# Recognition of the UPF0033 domain-containing protein from Bacillota by a nanobody

Target, the UPF0033 domain-containing protein: MEIKIDLTGEVCPVPLWRVQEELKKLQPGDKITVITDFSRSVRNIVDLAVRLKYEYDLEEISPGIWEVSVIKG

Starting nanobody: QVQLQESGGGLVQPGGSLRLSCIASGRTDLIYMTGWFRQVPGKERTFVSGIDWPDGTKYYVNSVKGRFTISRDRAKNTVYLQMNSLKPEDTAVYYCAASIRGDLHVYWGQGTQVTVSS

Predicted complex (target, then binder):
């Protein structure tokens, strides 16, 4: 299962905490992808994934707009 | 895990001020992000303000900028929200929240009522 959420316009800690909330509901192997225009949120989400040892991917899909994916491990 | 307890809510006239406090206990050494949300009955909780615990960077929703100030006292494991120039639309239950390192869970307090009414 993959869910995708547009969080452009939101600031810390909203994108991070939204990712945490959704990951709690997902099953191992499921994926959440968020779109954010706030670079600190990208770092927070990646740091979350690294500490939990979940796979992640990130891409700047246009200037200042990031797509961040986390796969629940 | 952490436990959070809010205080400082109450009834105030428009234009007035209140200071909310949130005391954290438990694994407070792992806190890295804290903040405040508010909830009006029948609606979802909405973001008010946040603070990065290590470096102190502060975040606000646009509707409170210039009126509310978030701060923290790391020695007391306490987060504050100074609310000035209060408006009736600020009326809500205010919740403190925190994230800790290595845990997927976001921890929430029980809430404190703020009522702005003439």

Every structure and every binding effect described here is a computational prediction, not a laboratory measurement.

## Round 1: p.Leu104Ser + p.Val106Ser

Both mutations fell in CDR3 of the binder. Leu104 packed against the target's Leu23, Lys24 and Leu52, and its backbone hydrogen-bonded to Gln20. Val106 lay against Trp17 and Gln20.

If the binder takes on p.Leu104Ser + p.Val106Ser, its engagement with the target will likely be impaired. The baseline stayed as it was. Ser104 kept only Leu52, while Ser106 gained a hydrogen bond to Gln20. The binder's His105 also lost its hydrogen bond to Lys24. A likely reason is that small, polar serines cover a greasy surface poorly.

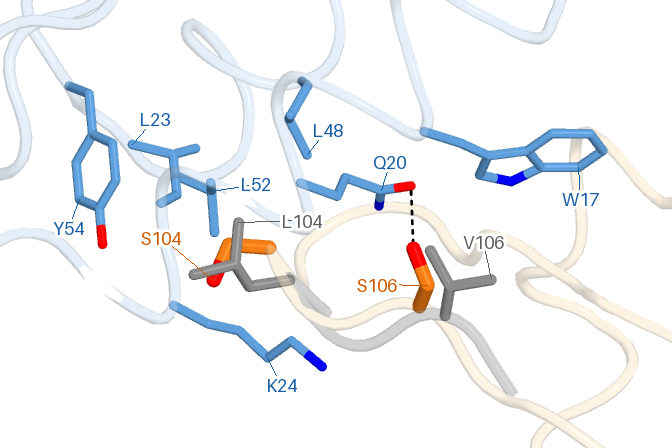
Close-up of p.Leu104Ser + p.Val106Ser, with the old side chains in gray, the new ones in orange and target residues, including Trp17, Gln20, Leu23 and Leu52, in blue. Here and below, any dashes link polar atoms that lie close in one sampled model; the text goes by what most predictions agree on, which may be fewer bonds.

## Round 2: p.Tyr32Trp + p.Gly35Arg

Both mutations were in CDR1. Tyr32 packed on the target's Leu16, and Gly35 made only slight contact with Trp17.

It would seem that p.Tyr32Trp + p.Gly35Arg leaves affinity for the target far lower, as predicted, so the baseline was unchanged. The model found no dependable placement for this variant, which means its new contacts cannot be read. One possible reason is the bulk and charge of arginine where glycine had no side chain at all, but the pair was not separated.

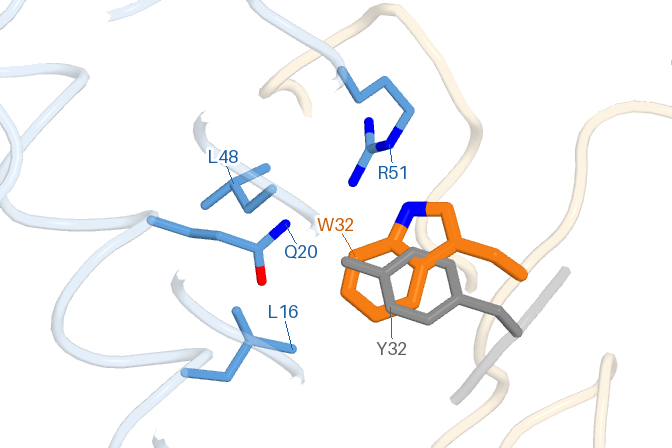
Close-up of p.Tyr32Trp, with the target's Leu16, Gln20, Leu48 and Arg51.

## Round 3: p.Gly35Tyr + p.Gly102Thr

Gly35, in CDR1, grazed the target's Trp17. Gly102, in CDR3, lightly touched Arg51 and Leu52.

The p.Gly35Tyr + p.Gly102Thr variant of the binder loses affinity, according to the prediction, and was not carried forward. Tyr35 did find a partner in Pro13, but the whole pose shifted. The binder's Met33 came away from Trp17, Phe47 from Val11 and Tyr59 from Phe38, while Tyr32 gained Arg51. The added bulk at position 35 may have displaced established contacts, though Thr102 could have contributed.

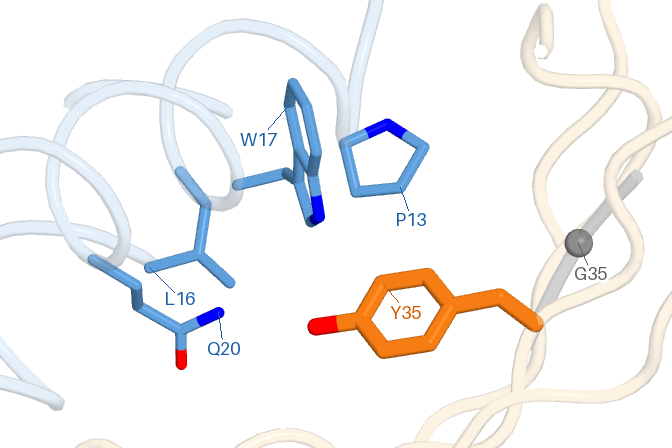
Close-up of p.Gly35Tyr, with the target's Pro13, Leu16, Trp17 and Gln20.

## Round 4: p.Arg101Tyr + p.His105Asp

These mutations were in CDR3. Arg101 packed on the target's Arg51 despite carrying the same charge, and His105 hydrogen-bonded to Lys24.

p.Arg101Tyr + p.His105Asp is likely an improvement in predicted binding, and both mutations entered the baseline. Tyr101 still packed on Arg51, now without the like charge, and Asp105 formed a salt bridge with Lys24. Better charge matching is the probable reason, although the two changes were not tested apart. The gain came even though Ser99 lost its hydrogen bond to Gln20 and Val106 its packing there.

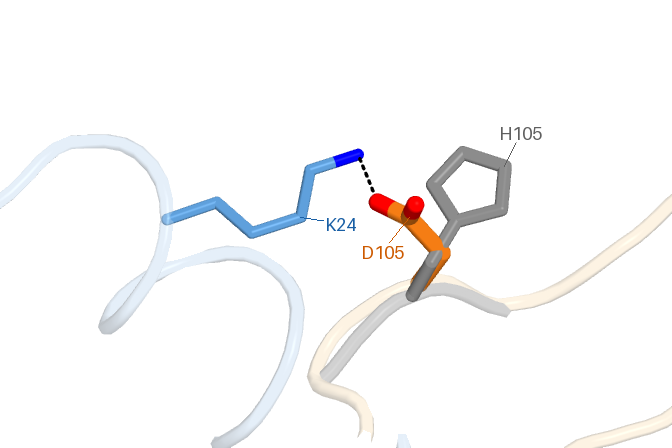
Close-up of p.His105Asp, with the target's Lys24.

## Round 5: p.Asp52Glu + p.Val106Ser

Asp52, in CDR2, held a salt bridge with the target's Arg40. Val106, in CDR3, now packed on Trp17 alone.

If the binder takes on p.Asp52Glu + p.Val106Ser, its engagement with the target will likely be severely impaired. The baseline stood. No reliable pose emerged from which to read new contacts. Glutamate keeps the negative charge of aspartate, so its extra length, or the loss of valine's greasy surface, is the more plausible cause. The pair does not say which.

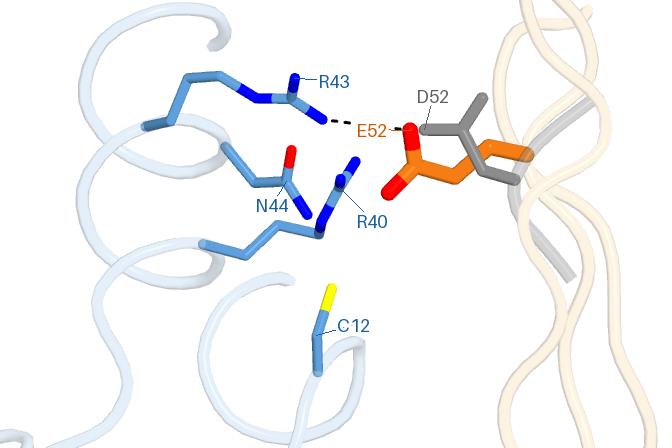
Close-up of p.Asp52Glu, with the target's Cys12, Arg40, Arg43 and Asn44.

## Round 6: p.Thr57Lys + p.Val106Tyr

Thr57, in CDR2, packed on the target's Arg40 and hydrogen-bonded to it. Val106 again rested on Trp17.

It would seem that p.Thr57Lys + p.Val106Tyr leaves affinity for the target much lower, by prediction, and neither mutation was kept. The interface could not be modelled with any certainty. Lysine would bring a positive charge towards the positive Arg40, a likely source of repulsion. The larger Tyr106 may also have mattered.

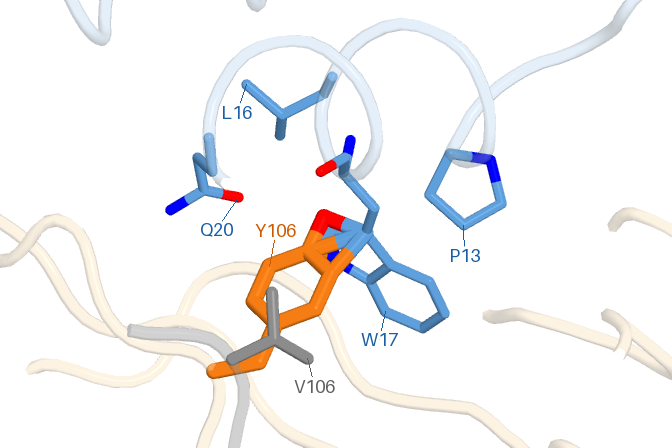
Close-up of p.Val106Tyr, with the target's Pro13, Leu16, Trp17 and Gln20.

## Round 7: p.Tyr32Phe + p.Asp105Glu

In the current baseline, Tyr32 of CDR1 packed on the target's Leu16 and hydrogen-bonded to Gln20. Asp105 of CDR3 formed the salt bridge with Lys24.

The p.Tyr32Phe + p.Asp105Glu variant of the binder loses affinity in the prediction, so the baseline remained. Phe32 still packed on Leu16 but, lacking a hydroxyl, made no hydrogen bond to Gln20. Glu105 kept its salt bridge. Ser99 and Val106 regained contact with Gln20, while Leu104 lost its packing there. These mixed changes do not clearly explain the result.

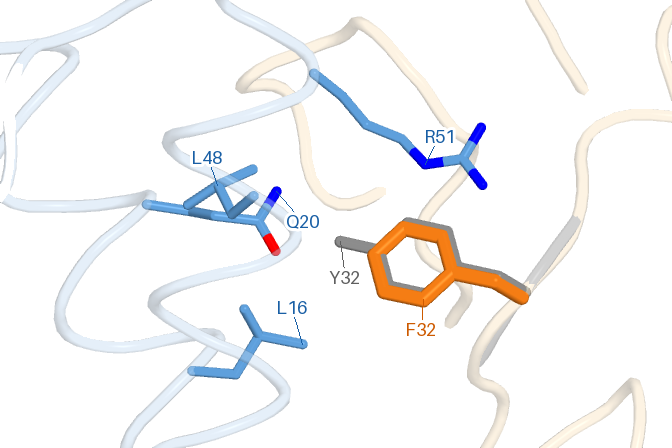
Close-up of p.Tyr32Phe, with the target's Leu16, Gln20, Leu48 and Arg51.

## Round 8: p.Tyr32Arg + p.Gly35Thr

Both mutations returned to CDR1, where Tyr32 had its contacts with the target's Leu16 and Gln20, and Gly35 lay lightly against Trp17.

p.Tyr32Arg + p.Gly35Thr is likely a severe setback for binding, and the baseline did not move. On paper the new residues were well occupied: Arg32 formed a salt bridge with Asp47, and Thr35 packed on Pro13 and Trp17. Elsewhere, however, the binder's Phe47 left Val14 and Tyr59 lost a hydrogen bond to Arg40. The new contacts may not have repaid that disturbance.

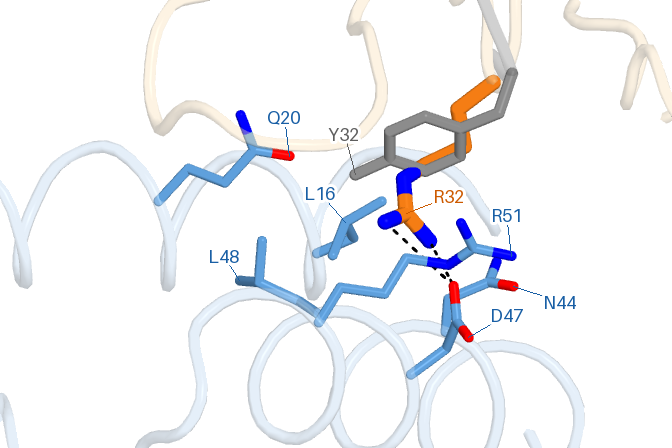
Close-up of p.Tyr32Arg, with the target's Leu16, Gln20, Asp47 and Arg51.

## Round 9: p.Tyr32Gln + p.Thr57Ser

Tyr32 still packed on the target's Leu16 and hydrogen-bonded to Gln20. Thr57, in CDR2, both packed on and hydrogen-bonded to Arg40.

If the binder takes on p.Tyr32Gln + p.Thr57Ser, its engagement with the target will likely be enhanced. Both mutations joined the baseline. Yet Gln32 made only slight contact with Leu16 and Asn44, and Ser57 only grazed Arg40. The backbone hydrogen bond to Gln20 passed from Leu104 to Asp103, and Leu104 stopped packing on Gln20. The contacts do not account for the predicted gain, nor do they show which mutation mattered.

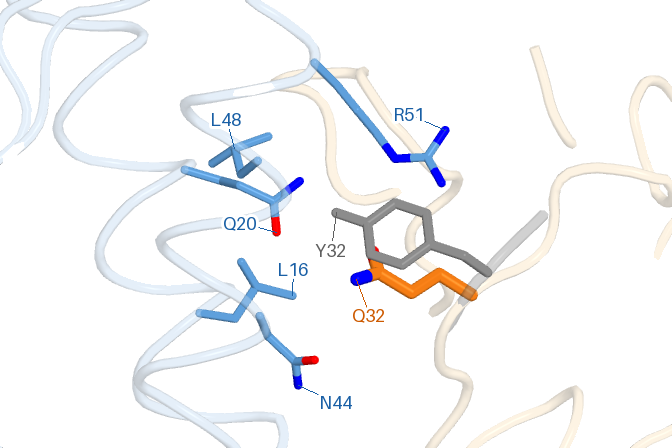
Close-up of p.Tyr32Gln, with the target's Leu16, Gln20, Asn44 and Leu48.

## Round 10: p.Ala97Met + p.Ala98Val

These neighbors sit at the start of CDR3. Ala97 packed on the target's Trp17, and Ala98 touched it only slightly.

It would seem that p.Ala97Met + p.Ala98Val leaves predicted affinity for the target far lower, and the baseline was retained. Met97 packed on Pro13 instead of Trp17, and Val98 had no steady partner on the target. Larger side chains may be too bulky for this stretch, but the effects of the two were not isolated.

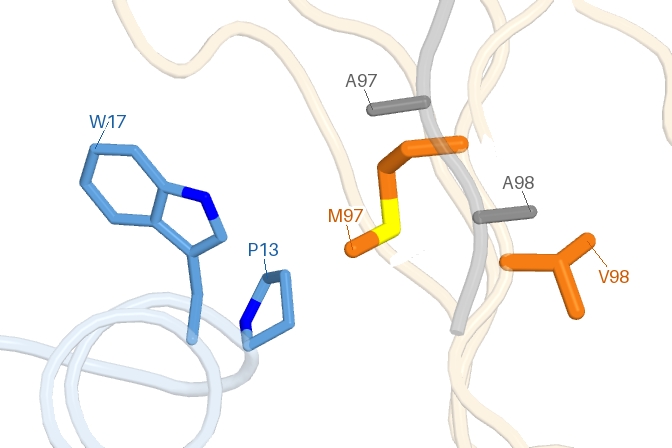
Close-up of p.Ala97Met + p.Ala98Val, with the target's Pro13 and Trp17.

## Round 11: p.Gly50Lys + p.Val106Asn

Gly50, in CDR2, came just within reach of the target's Pro13. Val106, in CDR3, packed on Trp17.

The p.Gly50Lys + p.Val106Asn variant of the binder loses a great deal of affinity, by prediction, and was set aside. Its placement was too uncertain to give trustworthy contacts. Putting a long, charged lysine beside proline and a polar asparagine beside tryptophan is a poor chemical match, which may be the reason.

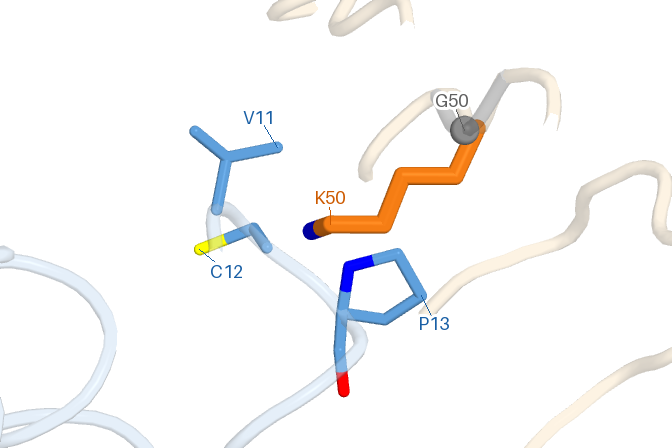
Close-up of p.Gly50Lys, laid onto the earlier design's pose, with the target's Val11, Cys12 and Pro13.

## Round 12: p.Tyr59Arg + p.Leu104Arg

Tyr59, in CDR2, packed on the target's Val11, Cys12 and Phe38 and hydrogen-bonded to Arg40. Leu104, in CDR3, packed on Leu23, Lys24 and Leu52.

p.Tyr59Arg + p.Leu104Arg is likely a major setback for binding, and the baseline held. The model gave no settled interface. Both arginines would replace greasy surface with positive charge close to the target's own Arg40 and Lys24, so repulsion is a reasonable inference.

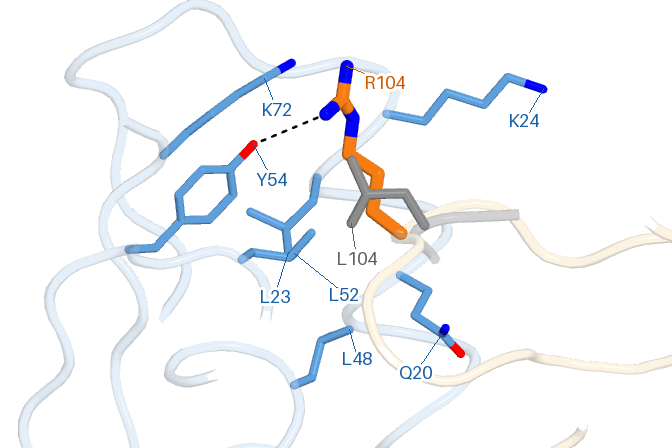
Close-up of p.Leu104Arg, with the target's Gln20, Leu23, Lys24 and Leu52.

## Round 13: p.Ala97Leu + p.Asp103Leu

Both mutations were in CDR3. Ala97 packed on the target's Trp17, and the backbone of Asp103 hydrogen-bonded to Gln20.

If the binder takes on p.Ala97Leu + p.Asp103Leu, its engagement with the target will likely be badly impaired. Neither mutation was kept. Leu97 still packed on Trp17, and the backbone bond from position 103 survived. The only listed loss was Ser99's packing on Trp17. That seems too little to explain so large a predicted drop, although crowding by Leu97 is possible.

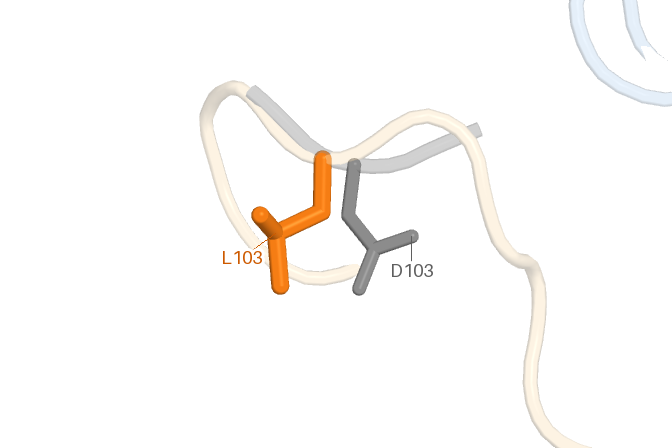
Close-up of p.Asp103Leu, where no target residue is close enough to be drawn.

## Round 14: p.Met33Tyr + p.Val106Ile

Met33, in CDR1, packed on the target's Cys12, Pro13 and Trp17. Val106, in CDR3, packed on Trp17.

It would seem that p.Met33Tyr + p.Val106Ile leaves predicted affinity for the target higher, and both became part of the baseline. Tyr33 kept the old partners, added Leu16 and Asn44, and hydrogen-bonded to Asn44. Ile106 reached Gln20 as well as Trp17. Ser57 now hydrogen-bonded to Arg40, and Leu104 recovered its packing and backbone hydrogen bond at Gln20. Broader greasy contact, with a hydroxyl for Asn44, probably helped, but credit cannot be divided.

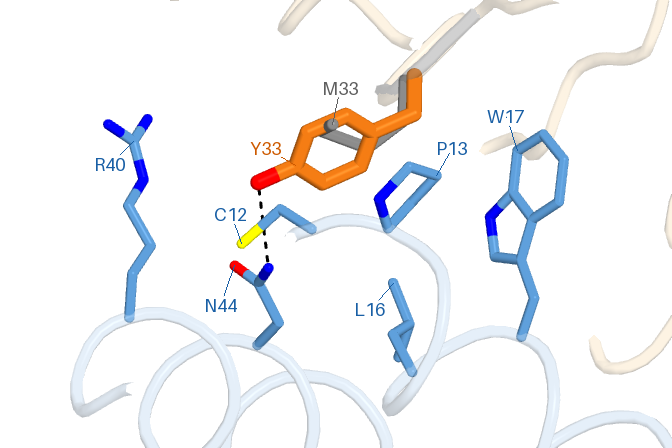
Close-up of p.Met33Tyr, with the target's Cys12, Pro13, Leu16, Trp17 and Asn44.

## Round 15: p.Ser99Ile + p.Leu104Gly

Both mutations were in CDR3. Ser99 packed on and hydrogen-bonded to the target's Trp17. Leu104 spanned Gln20, Leu23, Lys24, Leu48 and Leu52, with its backbone bonded to Gln20.

The p.Ser99Ile + p.Leu104Gly variant of the binder is predicted to lose affinity heavily, leaving the baseline in place. No dependable pose was available. Glycine has no side chain to cover the leucines, and isoleucine has no polar group to replace serine's hydroxyl; either loss could have contributed.

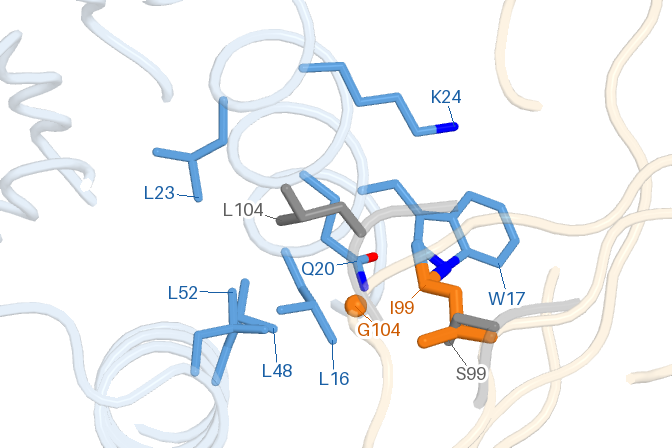
Close-up of p.Ser99Ile + p.Leu104Gly, with the target's Trp17, Gln20, Leu23, Leu48 and Leu52.

## Round 16: p.Tyr33Lys + p.Tyr101Phe

Tyr33, in CDR1, packed on the target's Cys12, Pro13, Leu16, Trp17 and Asn44, and hydrogen-bonded to Asn44. Tyr101, in CDR3, packed on Arg51.

p.Tyr33Lys + p.Tyr101Phe is likely a setback for binding, and the baseline was kept. Lys33 held Pro13, Leu16 and Trp17 but lost Cys12 and Asn44. Phe101 still packed on Arg51. Ser57, Asp103 and Ile106 each lost a contact, with Arg40 in the first case and Gln20 in the others. The likeliest reason is the loss of the aromatic ring and hydroxyl at position 33.

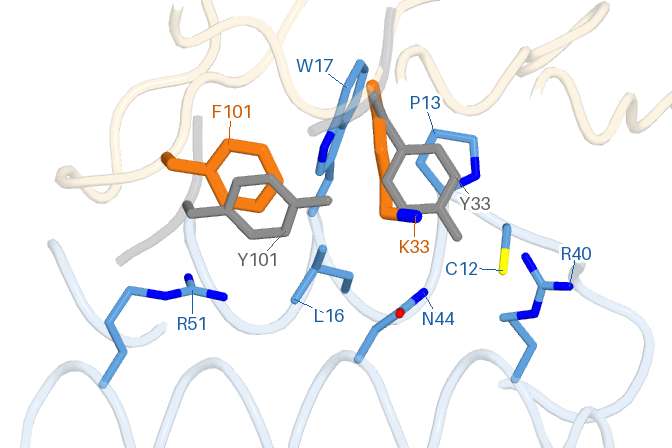
Close-up of p.Tyr33Lys + p.Tyr101Phe, with the target's Pro13, Trp17, Asn44 and Arg51.

## Round 17: p.Ser57Asp + p.Ser99Asn

Ser57, in CDR2, hydrogen-bonded to the target's Arg40. Ser99, in CDR3, packed on and hydrogen-bonded to Trp17.

If the binder takes on p.Ser57Asp + p.Ser99Asn, its engagement with the target will likely be preserved. With no predicted advantage, the pair was not adopted. Asp57 formed a salt bridge with Arg40, and Asn99 added a hydrogen bond to Gln20 while keeping Trp17. Against this, Leu104 lost its backbone hydrogen bond to Gln20. These gains and losses may roughly cancel.

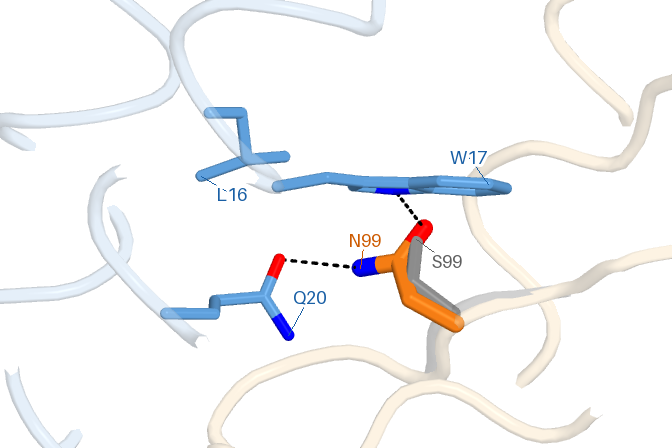
Close-up of p.Ser99Asn, with the target's Leu16, Trp17 and Gln20.

## The final design

The best design was the baseline set in round 14. It carried p.Tyr32Gln, p.Met33Tyr, p.Thr57Ser, p.Arg101Tyr, p.His105Asp and p.Val106Ile, and its predicted binding was far better than that of the starting nanobody.

Final nanobody: QVQLQESGGGLVQPGGSLRLSCIASGRTDLIQYTGWFRQVPGKERTFVSGIDWPDGSKYYVNSVKGRFTISRDRAKNTVYLQMNSLKPEDTAVYYCAASIYGDLDIYWGQGTQVTVSS

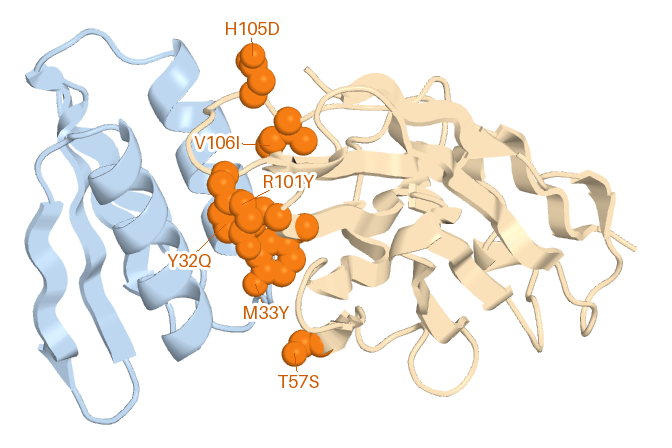
The whole final complex, with the target in pale blue, the binder in pale orange and the side chains that differ from the start as orange spheres.

## What this target wants from a binder

The predictions favor a greasy, partly aromatic center ringed by matched charges. At the center is the target's Trp17, with Pro13 and Leu16 beside it. Tyrosine at binder position 33 suits this area, and isoleucine at 106 appeared in the same favorable pair. Serine, asparagine and tyrosine at 106 all appeared in losing pairs. The framework residues Phe37 and Phe47 also pack here, but were never varied.

Leu104 should stay a leucine, covering Leu23, Lys24, Leu48 and Leu52. Serine, glycine and arginine there all accompanied predicted losses. Tyr59 merits similar care, though only arginine was tried.

Charge should oppose the target's. Asp52 and Asp55 pair with Arg40, and Asp105 pairs with Lys24. Glutamate at 52 or 105 came with losses, so length may matter as well as charge. Position 57 tolerated serine or aspartate, whereas lysine fell in a losing pair. Beside Arg51, tyrosine at 101 looks preferable to arginine.

Small residues are best left at 35, 50 and 97, since every larger replacement belonged to a losing pair. Position 99 seems to need a polar side chain: serine and asparagine were compatible with good predicted binding, but isoleucine was not favored. Position 32 remains unclear. Glutamine there was part of a gain despite making little contact, so counting contacts alone is a poor guide. Because mutations came in pairs, these preferences are best tested one position at a time.